# Fitting a nanobody to a cyanovirin-N domain

A protein surface built from β-strands poses a chemical problem: a binder must cover exposed nonpolar side chains without depriving the polar groups among them of hydrogen bonds. This site, on a cyanovirin-N domain-containing protein from Oscillatoriales, mixes both kinds of residue across its strands and an adjoining loop.

Target sequence: MNKMTKLGNILKKTMKLMSLLALIFSLYQFPALAGDFSKTCKNISLENETIVEAQCKRISGNFVPAAVNLNNCIENRNGGLRFGGDKFIFTCKPPLLYDETGLTASCRNYDGNYVPSLLNLDEGITNNDGLLECD

Starting nanobody: QVQLVESGGGLVQAGGSLRLSCAASRSISSDNLMGWYRQAPGKQRELVADILFKSWTRYADSVKGRFTIARDNAKNTAYLQMNSLKPEDTAVYYCNARNLFIDIPDLWGQGTQVTVSS

Residues are numbered sequentially along each chain, not by an antibody scheme. All structures and binding outcomes here are computational estimates, and none has been measured. Each variant is made from the running best and compared with it.

## CDR2 and its neighbours against the strands

Q: Binder L52 rests on target Y98 and L118, and binder F101 on target T104, A105 and P116. What do L52R and F101H do together?

A: The variant scores below the starting design, with no reliable binding pose. Both substitutions bring polarity to largely nonpolar contacts, so either could be responsible.

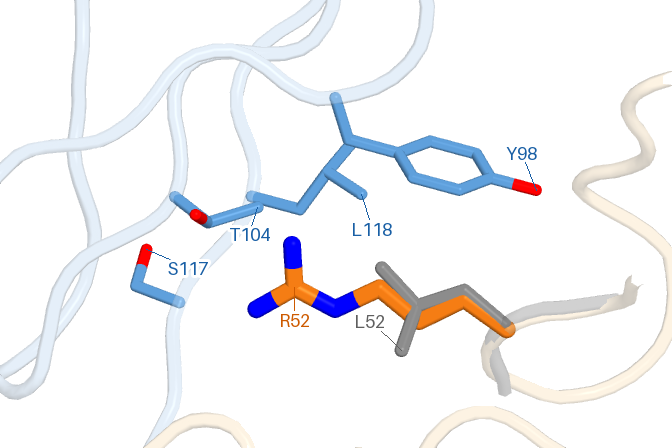
L52R overlaid on the earlier pose near target Y98, T104 and L118, with the old side chain gray, the new one orange and target residues blue. In every panel, a dashed line is a polar contact in that particular model; the text goes by what most predictions agree on, which may be fewer bonds.

Q: Binder D31 touches target P116, and binder L52 touches target Y98 and L118. Binder W56 covers target Y98, G102, L118 and N120, with a backbone hydrogen bond to Y98. How do D31Y, L52F and W56M fare?

A: They are predicted to be severely damaging, and the nanobody cannot be placed with confidence. Losing the broad tryptophan ring is a plausible cause, though the three effects cannot be separated.

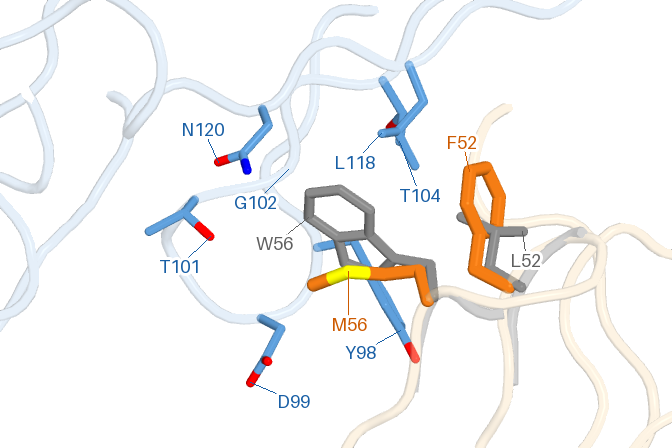
W56M and L52F overlaid on the earlier pose near target Y98, G102, L118 and N120.

Q: Binder L52 meets target Y98 and L118. What happens with L52Y alone?

A: It is predicted to boost binding and becomes the running best. Y52 keeps both contacts and adds packing and a hydrogen bond with target T104. The ring probably preserves nonpolar cover while its hydroxyl reaches a polar partner. Binder F53, W56 and F101 also gain target S117, T101 and L96, respectively, while binder L100 loses target Y98.

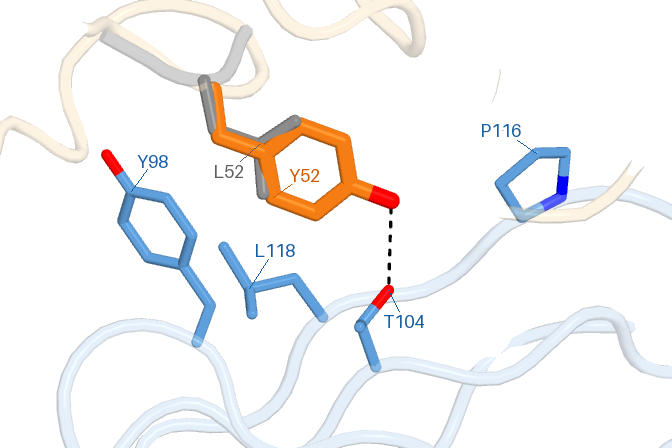
L52Y beside target Y98, T104, P116 and L118.

## The contacts around target P116 and D99

Q: Binder F53 lies against target P116, S117 and L118, and binder R58 against target Y98 and D99. What follows from F53M with R58H?

A: The pair comes out far behind in the prediction and yields no dependable pose. Flexible methionine may fit the proline patch poorly, or the shorter, mostly neutral histidine may be a poor partner for target D99.

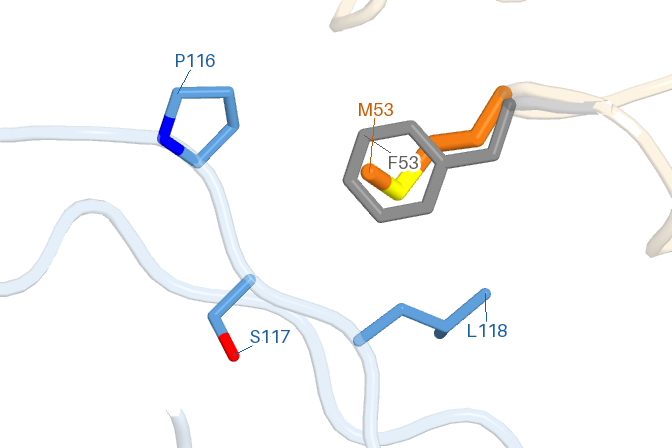
F53M beside target P116, S117 and L118.

Q: Binder F53 covers that same patch, while binder T57 only grazes target Y98 and D99. What about F53I with T57P?

A: This variant scores far below the running best, and its placement is uncertain. Proline removes a backbone NH and could distort CDR2, while isoleucine, which branches close to the backbone, may have an unsuitable shape.

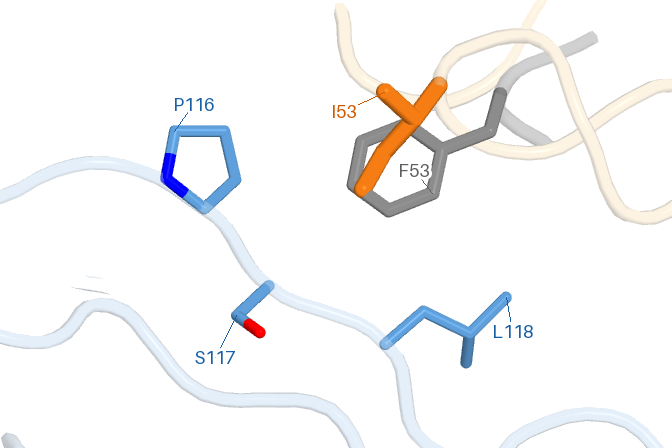
F53I beside target P116, S117 and L118.

Q: Binder Y52 contacts target Y98, T104 and L118, binder R58 contacts target Y98 and D99, and binder L100 skims target L96 and T104. How do Y52L, R58K and L100I compare?

A: Together they are predicted to diminish binding. K58 retains both partners and makes a backbone hydrogen bond to target Y98, and I100 leans on target L96. However, L52 loses target T104, binder D31 loses target P116, and binder F53 loses target S117. Undoing the earlier tyrosine gain is the likeliest cost.

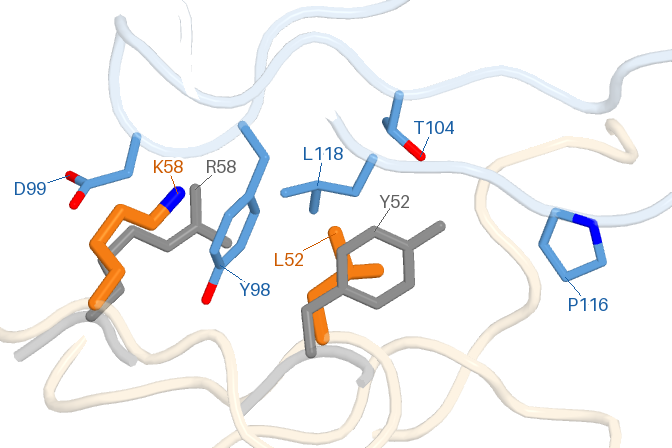
Y52L and R58K beside target Y98, D99, T104 and L118.

Q: Binder D50 hydrogen-bonds to target Y98, and binder F53 sits on target P116, S117 and L118. What is the effect of D50Y with F53D?

A: A large loss is predicted, with no trustworthy pose to inspect. Tyrosine may crowd out the hydrogen bonding at position 50, and aspartate at 53 would put a charge against a mostly nonpolar patch.

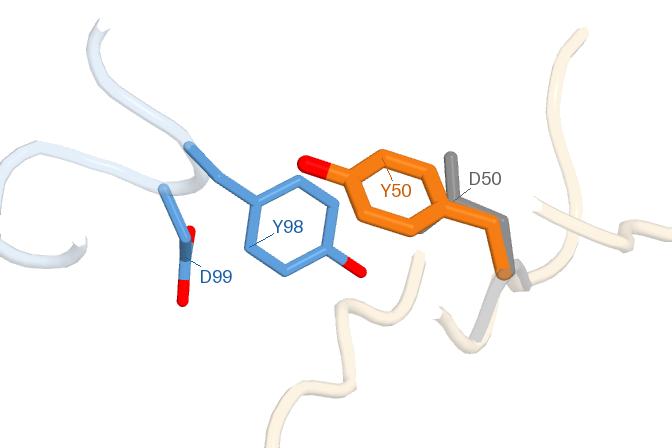
D50Y overlaid on the earlier pose near target Y98 and D99.

Q: Binder R58 lies along target Y98 and D99. What does R58K do by itself?

A: It is predicted to be tolerated, scoring about level, so the L52Y design remains the running best. K58 keeps only target D99. Binder W56 gains packing and a hydrogen bond with that aspartate, while binder F101 loses target S106 and P116. Either long, positive side chain seems to suit this acidic spot.

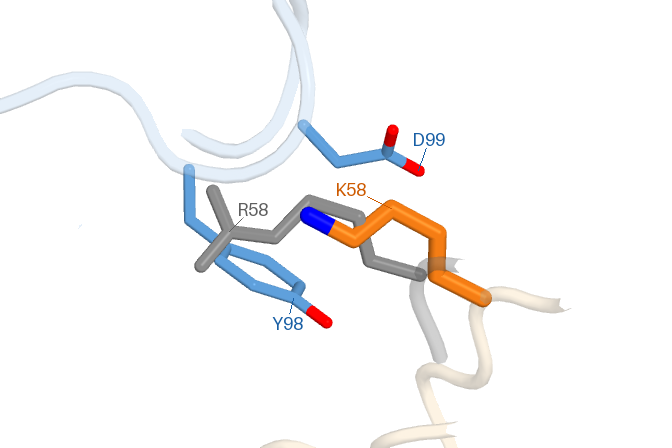
R58K beside target Y98 and D99.

## CDR2 and CDR3 across the strand face

Q: Binder F53 touches target P116, S117 and L118, and binder R58 touches target Y98 and D99. Binder F101 spans target L96, T104, A105, S106 and P116. Where do F53L, R58K and F101L land?

A: They come out ahead in the prediction, and all three are carried forward. Each leucine keeps its predecessor's partners except the serine, and K58 touches target Y98 and D99. Binder W56 gains packing and a hydrogen bond with target D99, binder L100 regains target Y98, and binder D31 loses target P116. Since R58K alone is neutral, one or both leucines probably improve the fit.

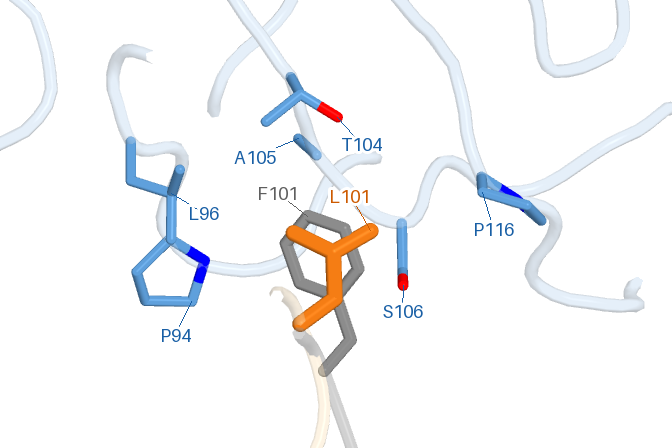
F101L beside target L96, T104, A105, S106 and P116.

Q: Binder Y52 touches target Y98 and L118 and hydrogen-bonds to target T104. Binder L101 covers target L96, T104, A105 and P116. What comes of Y52R with L101I?

A: Predicted binding falls sharply, and no convincing pose emerges. Both variants with arginine at 52 fall behind, suggesting that charge is hard to bury there, but both also alter binder position 101.

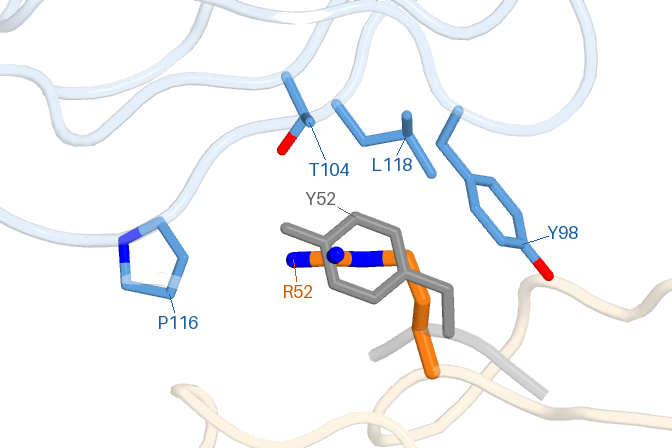
Y52R overlaid on the earlier pose near target Y98, T104, P116 and L118.

## The rim and centre of the interface

Q: Binder D31 now has no consistent target contact, and binder T57 only brushes target Y98 and D99. What do D31R and T57A do?

A: The pair is predicted to be advantageous and joins the running best. R31 makes no lasting contact either, and A57 remains marginal, so the contacts do not explain the gain.

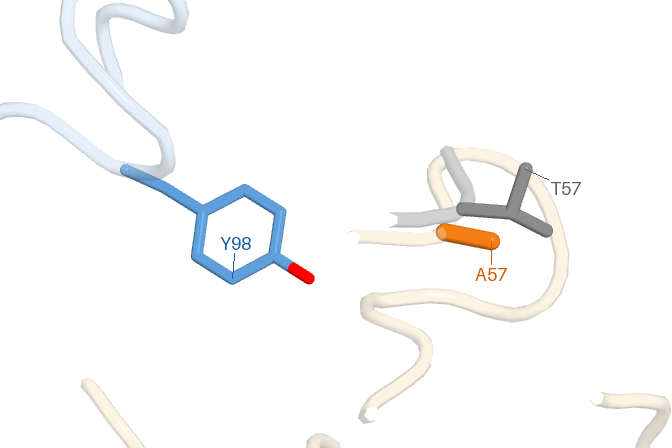
T57A beside target Y98.

Q: Binder L100 rests on target L96 and Y98, and binder L101 on target L96, T104, A105 and P116. How does L100Y with L101M perform?

A: It scores far below the running best. Y100 adds target L97 and T104, with a hydrogen bond to the L97 backbone, and M101 trades target P116 for P94 and S106. Meanwhile, the hydrogen bond from binder Y52 moves from target T104 to the backbone of target S117. The longer side chains may win their contacts by disturbing a more favorable arrangement.

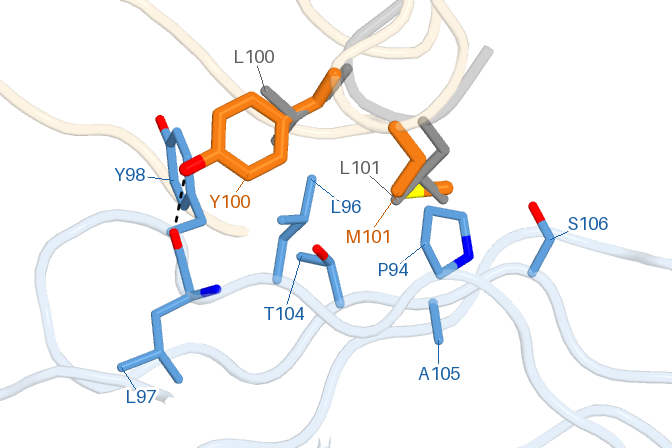
L100Y and L101M beside target P94, L96, L97, Y98 and T104.

Q: Binder Y52 lies against target Y98, T104 and L118 and hydrogen-bonds to the threonine. What is the result of Y52I?

A: This single substitution is predicted to be highly damaging. I52 touches the same residues but cannot make the hydrogen bond, while binder L100 loses target L96 and binder L101 loses target P116. Together with the leucine comparison, this suggests that tyrosine's hydroxyl, its ring or both help seat the interface.

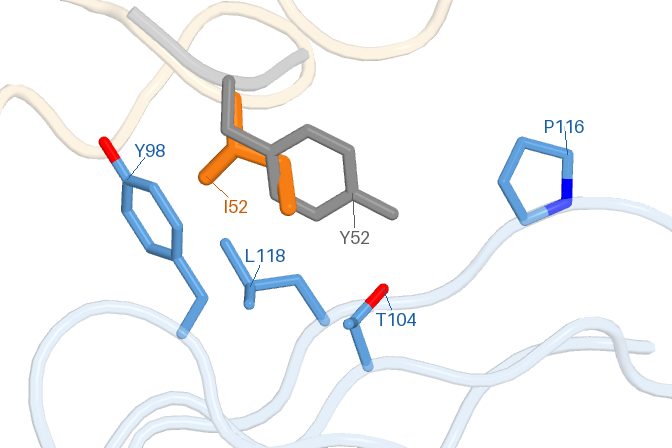
Y52I beside target Y98, T104, P116 and L118.

Q: Binder I104 makes no regular contact with the target. How does I104L fare?

A: The prediction is essentially unchanged, and the running best keeps I104. Binder L104 also stays clear of the target, which probably explains why the swap matters so little.

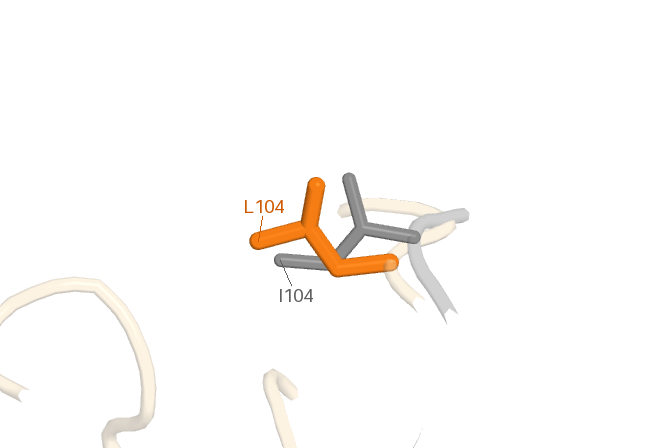
I104L, with no target residue near enough to draw.

Q: Binder N32 grazes target P116, and binder L100 meets target L96 and Y98. Binder W56 covers target Y98, D99, G102, L118 and N120, hydrogen-bonding to the first two. What happens with N32V, W56V and L100H?

A: The variant comes out far behind in the prediction, without a credible pose. Valine is probably too small to replace tryptophan, although the other substitutions may contribute.

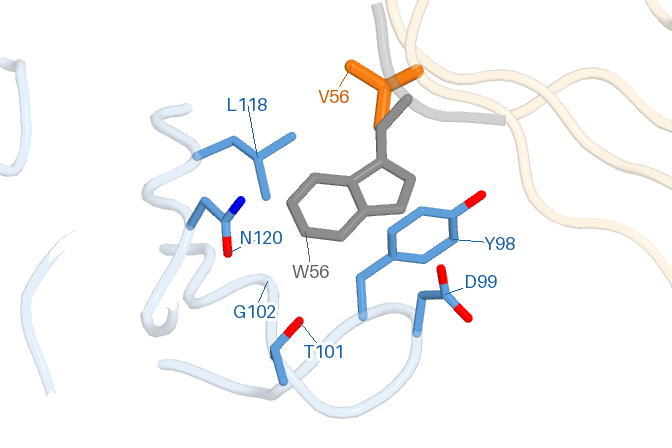
W56V overlaid on the earlier pose near target Y98, D99, G102, L118 and N120.

## The whole interface

The overall best design carries D31R, L52Y, F53L, T57A, R58K and F101L. It scores far above the starting nanobody, and its interface is predicted with confidence.

Final sequence: QVQLVESGGGLVQAGGSLRLSCAASRSISSRNLMGWYRQAPGKQRELVADIYLKSWAKYADSVKGRFTIARDNAKNTAYLQMNSLKPEDTAVYYCNARNLLIDIPDLWGQGTQVTVSS

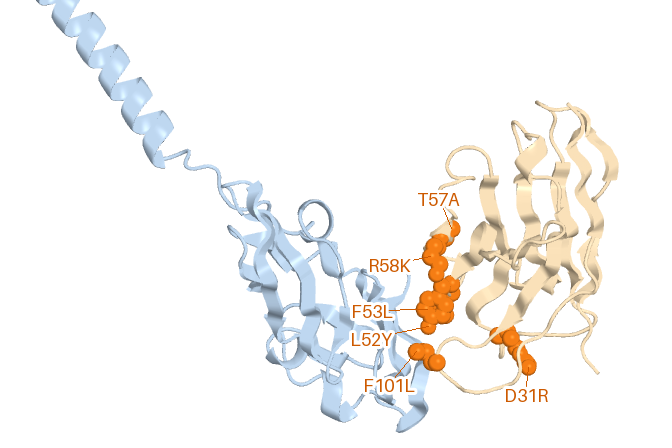
The final complex, with the target pale blue, the binder pale orange and side chains that differ from the start as orange spheres.

The predictions favor a binder that surrounds target Y98, here with L33, D50, Y52, W56, K58 and L100. Tyrosine at binder position 52 has the clearest support, combining packing with a hydrogen bond to target T104. The hydrogen-bonding D50 and broad W56 appear worth keeping, though neither is replaced alone, and lysine or arginine at 58 suits target D99. Leucines at binder positions 53, 100 and 101 cover the nonpolar surface formed by target L96, A105 and P116.

The predictions argue against an aliphatic residue at binder position 52. On the weaker evidence of combined substitutions, they also favor avoiding charge at 52 or 53, a smaller residue at 56, proline at 57 and extra bulk at 100, even when that bulk adds contacts.